Designing a minibinder against restriction endonuclease subunit S

The starting design is a 66-residue minibinder that lays two helices against a mostly helical surface of restriction endonuclease subunit S. The target sequence may represent just one domain of that protein.

Target: MYGLNAAAKDFDGINKYIRITDIDETSNKFVPNPLCSPEGDLDPKFLLKENELVFARTGASTGKSYLYDKKDGKLYFAGFLIKFHINKANPKFVFYNTLKSHYSNWVKVMSIRSGQPGINAEEYKRFQFKLPTLSEQEKIALFLSTVDKKIDFIENA

Starting binder: NEEKVKELLEVFEELLEQYKKFGKPSKYPDEWEEFVDIMVKRIEREEEKLGRNSKELRLKWEIVKK

The predicted pose of the binder on its target:
């Protein structure tokens, strides 16, 4: 699902807008640059929910991913992002796979075929990665996310 | 901040302890090692932001990985 086609306006105190430039290059976290709100009518279908992953579909940052974190609050996603609701795998496990070299190499190959960096929703659905049992996915995801949370706590302390 | 560096090193040691205790997933052991390496890189980047050299963490991880 492609994001909201709206201009950014000054932050209204409630409704956050995530764009390609708001996803930190190294942490993949929402780091507002700057914090803003979408202009116009706010259709709730563009509101990010738990277990939802967004990907940058164009530009130099094609392939950049963000997994919705409830700490980020009420967050609408912009039109250069593509949303996927993860329901057949552990969402955190899928997110961590997007940090691997296999994924970044796949993005590079797909972008070359388009003549400029760009991957559409159907192309993202074709990305394949090794999928252990759900139990193993949950163990891996819990371990990795626990480490990330500790790093975040130290950074923000 | 020297206190933040101490806390990062504790997180690193815990990461190594859990890697040893967790064991390698039976089907995809190389995939597991890459996930852990990603976390080591994140710790190294945070240590660098605090003005420290991260070569020691990299060497320790390479030893434990074997």
């Amino acid at each position: 699902m492609y994001g909201l086609n709206a201009a950014a306006k000054d932050f209204d105190g409630i409704n956050k807008y995530i764009r390609i430039t708001d996803i930190d290059e190294t942490s993949n976290k929402f780091v507002p640059n700057p914090l803003c709100s979408p202009e116009g009518d706010l259709d709730p279908k563009f509101l990010l929910k738990e277990n939802e992953l967004v990907f940058a579909r164009t530009g130099a940052s094609t392939g950049k991913s963000y997994l919705y974190d409830k700490k980020d609050g009420k967050l609408y996603f912009a039109g250069f992002l593509i949303k996927f609701h993860i329901n057949k795998a552990n969402p955190k496990f899928v997110f961590y796979n997007t940090l691997k070299s296999h994924y970044s190499n796949w993005v590079k190959v797909m972008s070359i075929r388009s003549g400029q960096p760009g991957i559409n929703a159907e192309e993202y659905k074709r990305f394949q990665f090794k999928l252990p049992t759900l139990s193993e996915q949950e163990k891996i995801a819990l371990f990795l996310s626990t480490v990330d949370k500790k790093i975040d706590f130290i950074e923000n302390a | 901040n020297e206190e933040k560096v101490k806390e990062l090193l504790e997180v690193f040691e815990e990461l190594l302890e859990q890697y040893k205790k967790f064991g390698k997933p039976s089907k995809y052991p190389d995939e597991w090692e890459e996930f852990v390496d990603i976390m080591v890189k994140r710790i190294e980047r945070e240590e660098e932001k605090l003005g420290r050299n991260s070569k020691e963490l990299r060497l320790k991880w390479e030893i434990v990985k074997k």

The binder's first helix runs along target Phe143, Lys150 and Ile154. Its second covers a hydrophobic stretch that includes target Tyr96, Ile140, Leu144 and Ile151, with salt bridges to target Lys100, Asp148 and Glu155. All structures and binding outcomes here come from computation, not measurement. Each mutant is compared with the parent sequence, meaning the best design so far.

1. How does M39L affect this binder compared with the parent sequence? Prediction: It probably underperforms the parent by a wide margin. Binder Met39, on the second helix, rests against target Tyr96, Leu144, Val147 and Asp148, whereas the leucine mutant cannot be placed reliably. Both side chains are hydrophobic, so the site may need methionine's flexible, unbranched shape.

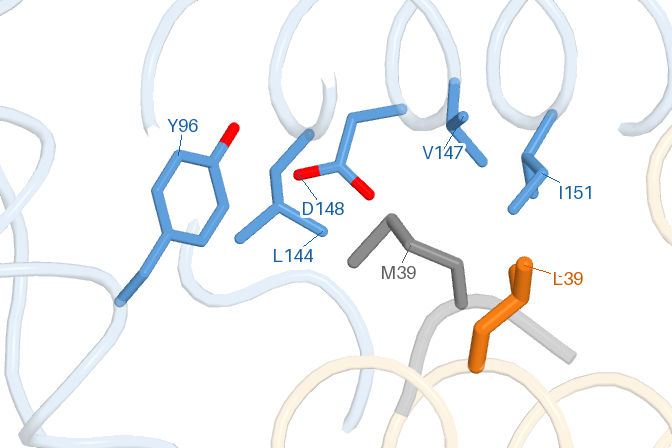
M39L, with the old side chain in gray, the new one in orange, and target Tyr96, Leu144, Val147 and Asp148 in blue. The close-ups each come from a single predicted structure, whose polar contacts are dashed; the description keeps to bonds found in a majority of the models.

2. How does affinity change with F22Q+E34S+I38W+R45L? Prediction: Computed affinity falls sharply. In the parent, binder Phe22 contacts target Lys139, binder Glu34 meets target Lys100 and Ser101, binder Ile38 lies against target Leu99 and Lys100, and binder Arg45 touches target Thr26. No convincing complex emerges for the mutant. The bulky tryptophan may crowd the interface, but its effect cannot be separated from the others.

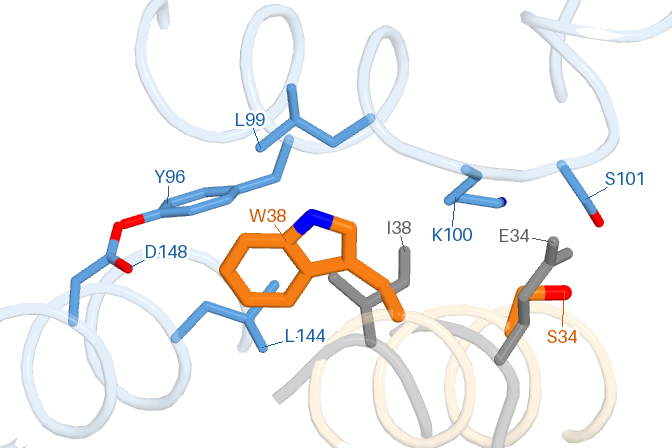
I38W and E34S beside target Leu99, Lys100 and Ser101.

3. What effect does K4W have on affinity for the target? Prediction: Affinity is expected to decrease greatly. Binder Lys4, early in the first helix, leans on target Ile154 and hydrogen-bonds to the backbone of target Ala157. With tryptophan, the binder's position becomes uncertain. A rigid ring system may be a poor substitute for a long, flexible chain with a polar tip.

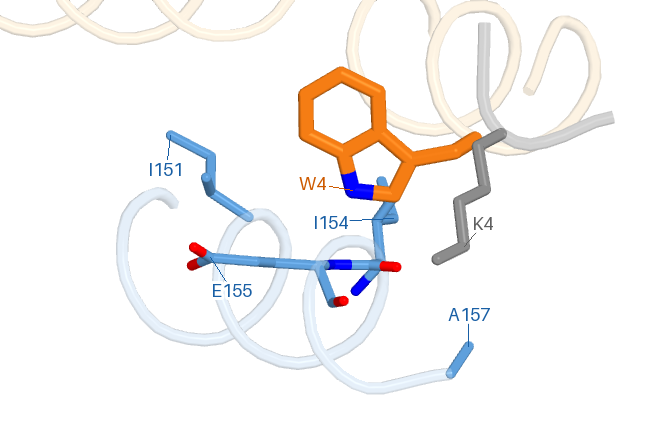
K4W, laid onto the parent's pose, near target Ile154 and Ala157.

4. Does E7V+L15H+P25I+I38W weaken or strengthen association with the target? Prediction: It weakens the modelled association severely. In the parent, binder Glu7 and Leu15 contact target Ile154 and Phe143 respectively, binder Pro25 grazes target Glu136 from the loop, and binder Ile38 meets target Leu99 and Lys100. The mutant has no dependable placement. Both mutants carrying I38W fare badly, which casts suspicion on it without isolating it.

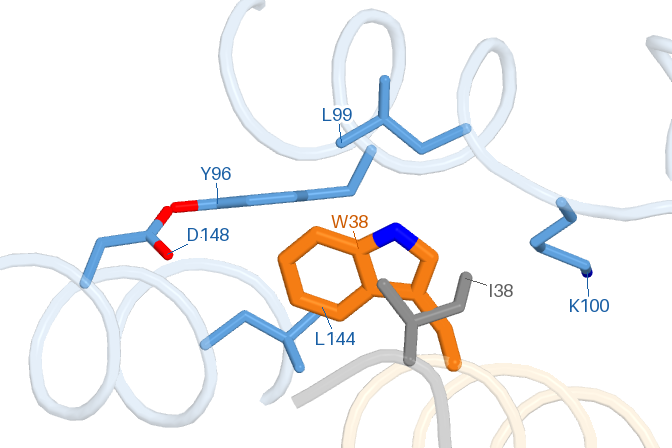
I38W among target Tyr96, Leu99, Lys100 and Leu144.

5. Is K4T a stronger binder than the parent sequence, or a weaker one? Prediction: Likely a weaker one. Binder Thr4 only brushes target Ile154 and lacks lysine's hydrogen bond to target Ala157. Target Ile154 also loses contact with binder Leu8 and gains it with binder Val11. Together with K4W, this suggests that lysine's reach and flexibility help seat this end of the helix.

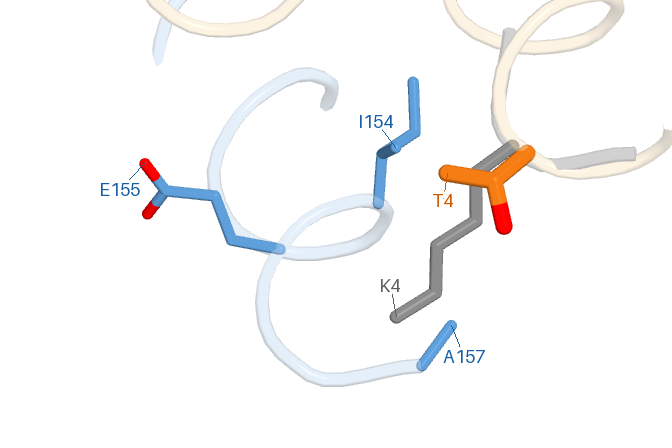
K4T beside target Ile154, Glu155 and Ala157.

6. How does E31D compare with the parent sequence? Prediction: It probably matches the parent, and the mutation is not kept. Binder Glu31, near the start of the second helix, forms a salt bridge with target Lys100 and touches target Lys130. The shorter aspartate keeps the bridge but gives up the other contact, which therefore seems to contribute little.

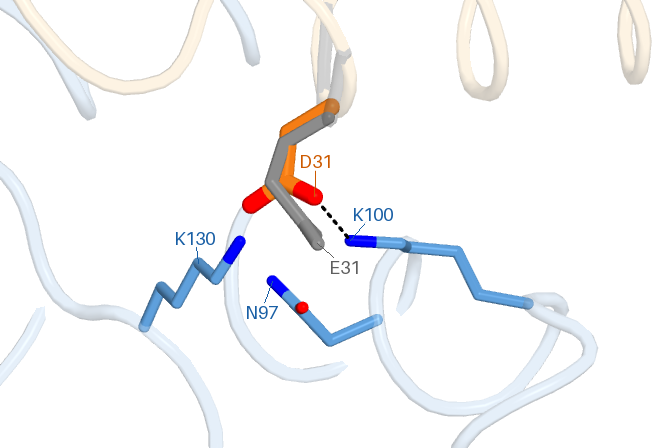
E31D with target Asn97, Lys100 and Lys130.

7. What happens to affinity with Y28L+E31D+R45A+E46D? Prediction: Modelled affinity drops steeply. In the parent, binder Tyr28 lies against target Lys130 and Pro132, while binder Arg45 and Glu46 touch target Thr26 and Ile151 respectively. The mutant's binding geometry is unresolved. Since E31D alone is about neutral, the loss presumably involves the other shortened side chains or the combination.

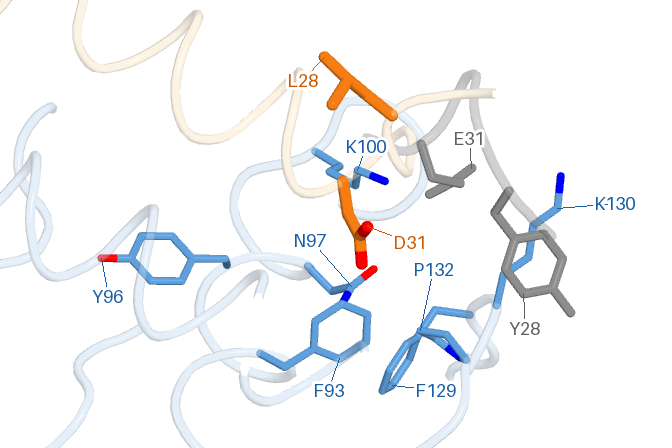
E31D and Y28L, laid onto the parent's pose, near target Lys100, Lys130 and Pro132.

8. What does R42L do to the binder's affinity? Prediction: A large decrease is expected. Binder Arg42, on the second helix, pairs with target Asp148 and rests against target Ile151. The mutant yields no trustworthy complex. Leucine offers hydrophobic surface but cannot form a salt bridge, so the positive charge probably matters beside this acidic part of the target.

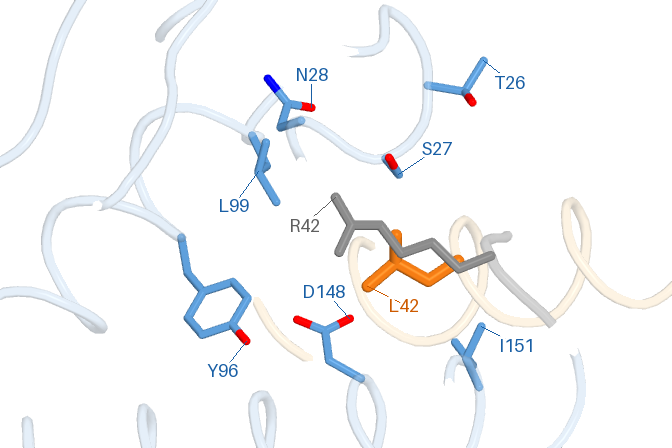
R42L with target Thr26, Tyr96, Asp148 and Ile151.

9. Does L8P+Q18Y+Y28L+I38A loosen or tighten the association? Prediction: It loosens the computed association greatly. In the parent, binder Leu8 and Gln18 meet target Ile154 and Phe143 respectively, binder Tyr28 meets target Lys130 and Pro132, and binder Ile38 meets target Leu99 and Lys100. Where the mutant sits is unclear. Proline may disrupt the first helix and alanine may leave a gap, but neither is tested alone.

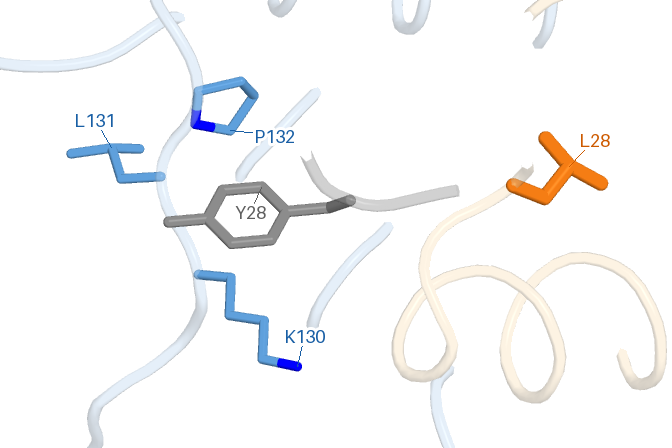
Y28L, laid onto the parent's pose, beside target Lys130, Leu131 and Pro132.

10. Which better describes F35I, a stronger binder than the parent sequence or a weaker one? Prediction: It is expected to be weaker. Binder Phe35, on the second helix, nestles among target Phe93, Tyr96, Asn97, Lys100, Ile140 and Leu144. Isoleucine no longer reaches target Phe93, Tyr96 or Asn97. The phenyl ring apparently fills this partly aromatic pocket better than a smaller, branched chain does.

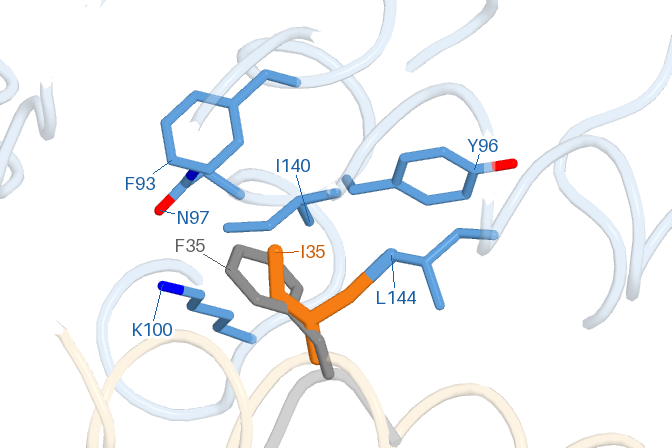
F35I among target Phe93, Tyr96, Ile140 and Leu144.

11. How does E31L fare against the parent sequence? Prediction: It probably outperforms the parent, and it becomes the new parent sequence. Binder residue 31 trades its salt bridge to target Lys100 and its contact with target Lys130 for packing against target Phe93, Pro132 and Ile140. Binder Glu34 takes over the salt bridge, giving up its hydrogen bonds to target Ser101. Target Glu136 gains a contact with binder Tyr28 and a hydrogen bond with binder Trp32. The likely benefit is that leucine covers a hydrophobic patch while the target's lysine still has an acidic partner.

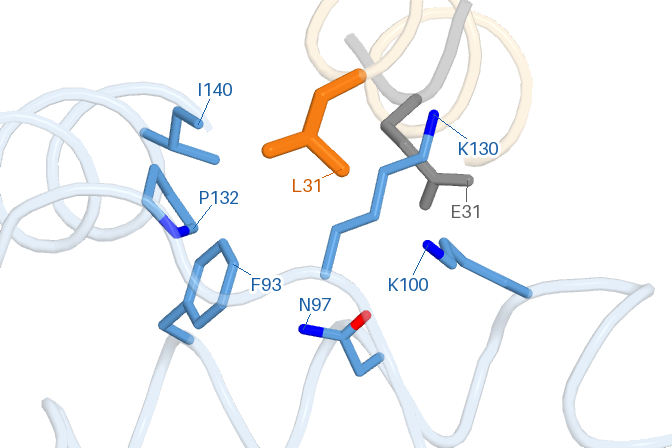
E31L with target Phe93, Lys100, Pro132 and Ile140.

12. How does affinity respond to Y28N+V36A+I43L+E47V? Prediction: Computed affinity rises, and all four mutations join E31L in the parent sequence. In the binder's loop, Tyr28 rests on target Pro132 and Glu136, whereas Asn28 only skims them and target Lys130. Binder Ala36 and Leu43 keep their predecessors' contacts with target Phe143 and Ile151 respectively, and binder residue 47 has no lasting target contact in either form. Binder Leu8 newly reaches target Ile151. The helices may settle more snugly, but the contacts do not clearly explain the gain or single out a mutation.

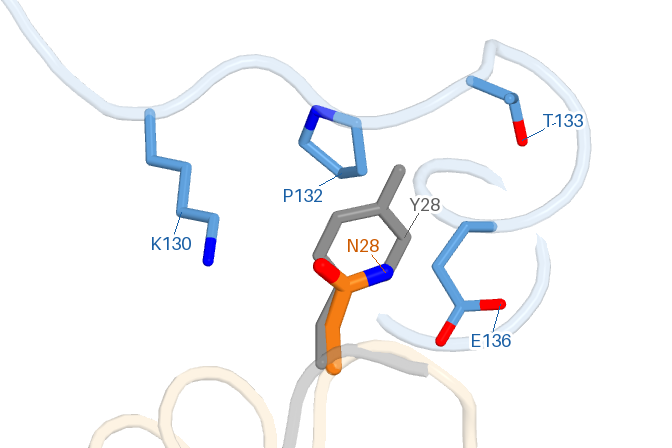
Y28N near target Lys130, Pro132 and Glu136.

13. What effect does L8Y+Y19E+F35S+E46D have on affinity? Prediction: Modelled affinity decreases sharply. In the parent, binder Leu8 contacts target Ile151 and Ile154, binder Tyr19 grazes target Phe143, binder Phe35 fills its pocket, and binder Glu46 lies against target Ile151 and Glu155. The mutant finds no clear seat on the target. Given F35I, a small polar serine in the pocket is a plausible cause, though the other mutations may contribute.

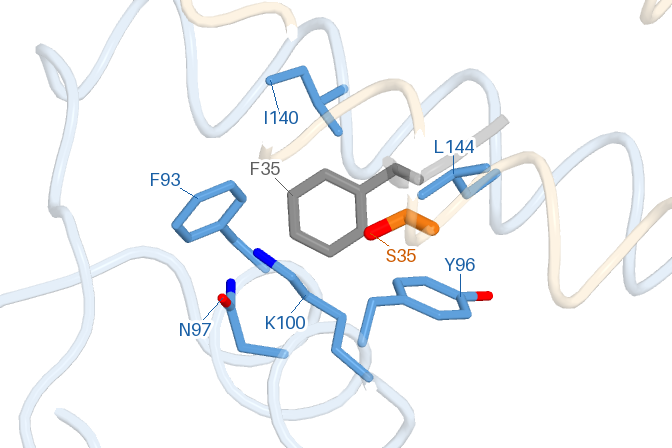
F35S among target Phe93, Tyr96, Ile140 and Leu144.

14. Does E7K+L8T+L43K+R45K strengthen or weaken the association? Prediction: It weakens the modelled association greatly. Binder Leu8 lies against target Ile151 and Ile154, but Thr8 only brushes the latter. Binder Lys7 and Lys43 retain the contacts with target Ile154 and Ile151 respectively, and binder residue 45 still skims target Thr26. Elsewhere, binder Lys4 loses its packing against target Ile154, binder Met39 parts from target Asp148, and binder Arg42 is no longer close to the like-charged target Lys29. Thinner hydrophobic cover and added charge around the target's isoleucines may together account for the loss.

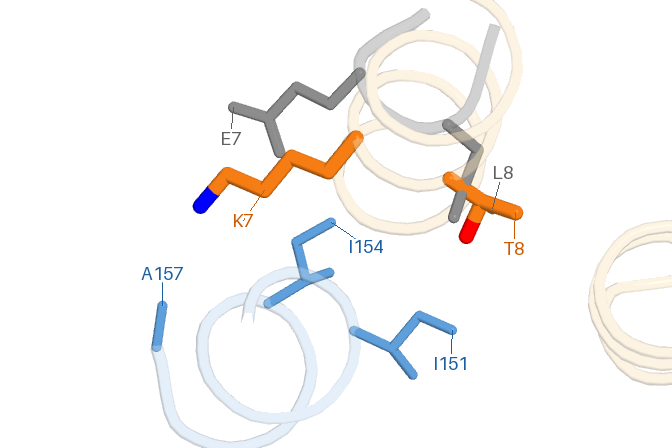
L8T and E7K beside target Ile151, Ile154 and Ala157.

15. Is E34F a weaker binder than the parent sequence, or a stronger one? Prediction: It is expected to be far weaker. Binder Phe34 lies against target Lys100 but cannot keep glutamate's salt bridge to it, and binder Leu31 loses contact with target Phe93. With no acid left at binder position 31, the mutation probably strands the target's lysine without a countercharge.

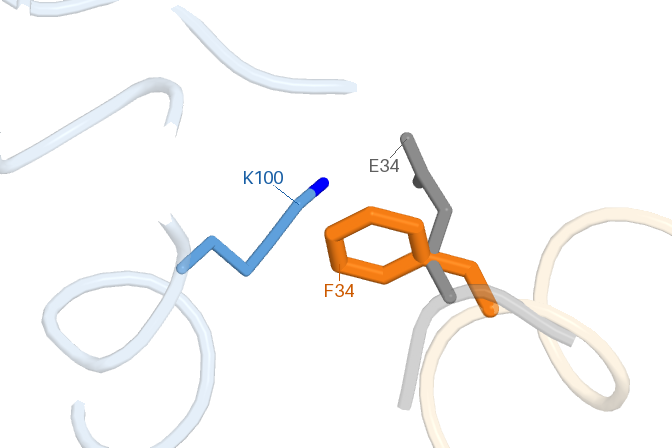
E34F beside target Lys100.

16. How does N28Y+F35Y+L43R+E46R perform relative to the parent sequence? Prediction: It probably falls far short. In the parent, binder Asn28 makes only glancing contacts, binder Phe35 occupies its pocket, and binder Leu43 and Glu46 touch target Ile151. No reliable arrangement is found for the mutant. Binder Arg46 could in principle ease repulsion from target Glu155, but a hydroxyl in the pocket or a charge beside target Ile151 may cost more. The individual effects are unresolved.

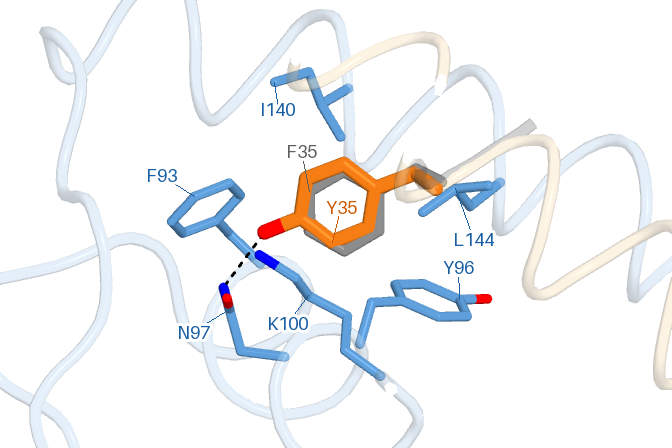
F35Y among target Phe93, Tyr96, Asn97 and Leu144.

The best design overall carries Y28N+E31L+V36A+I43L+E47V. It is predicted to bind far better than the starting design, and its interface is modelled with confidence.

Final binder: NEEKVKELLEVFEELLEQYKKFGKPSKNPDLWEEFADIMVKRLEREVEKLGRNSKELRLKWEIVKK

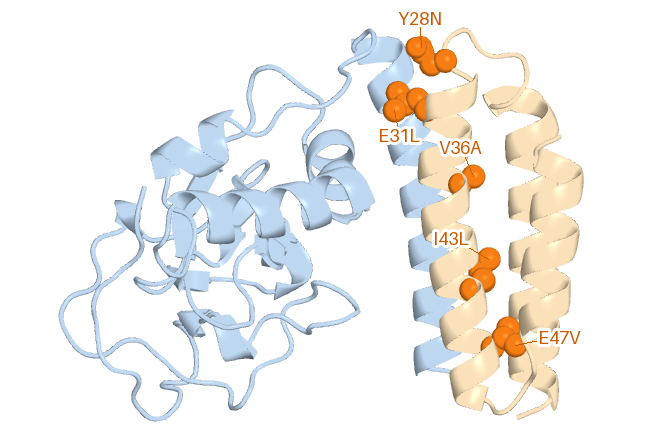
The whole final complex, with the target in pale blue, the binder in pale orange, and side chains that differ from the start as orange spheres.

What does this target want from a binder? The predictions favor a closely fitted hydrophobic face on the binder's second helix. That means leucine at 31 against target Phe93, Pro132 and Ile140, phenylalanine at 35 in the neighboring pocket, and flexible methionine at 39 against target Leu144 and Val147. Aliphatic residues at binder positions 8, 15, 38 and 43 also appear suitable, though the evidence comes only from combined mutations. Binder Trp32 contacts target Glu136, Lys139, Ile140 and Phe143 but is never varied.

Around that face, the predictions favor binder Glu34 for target Lys100, binder Arg42 for target Asp148, Asp152 and Glu155, and binder Lys4 for target Ile154 and the backbone of target Ala157. They argue against removing those charged side chains, shrinking binder Phe35 or swapping binder Met39 for leucine. Trading a salt bridge for hydrophobic contact is favored here only at binder position 31, where a hydrophobic patch is within reach and a neighboring acid can take over the bridge.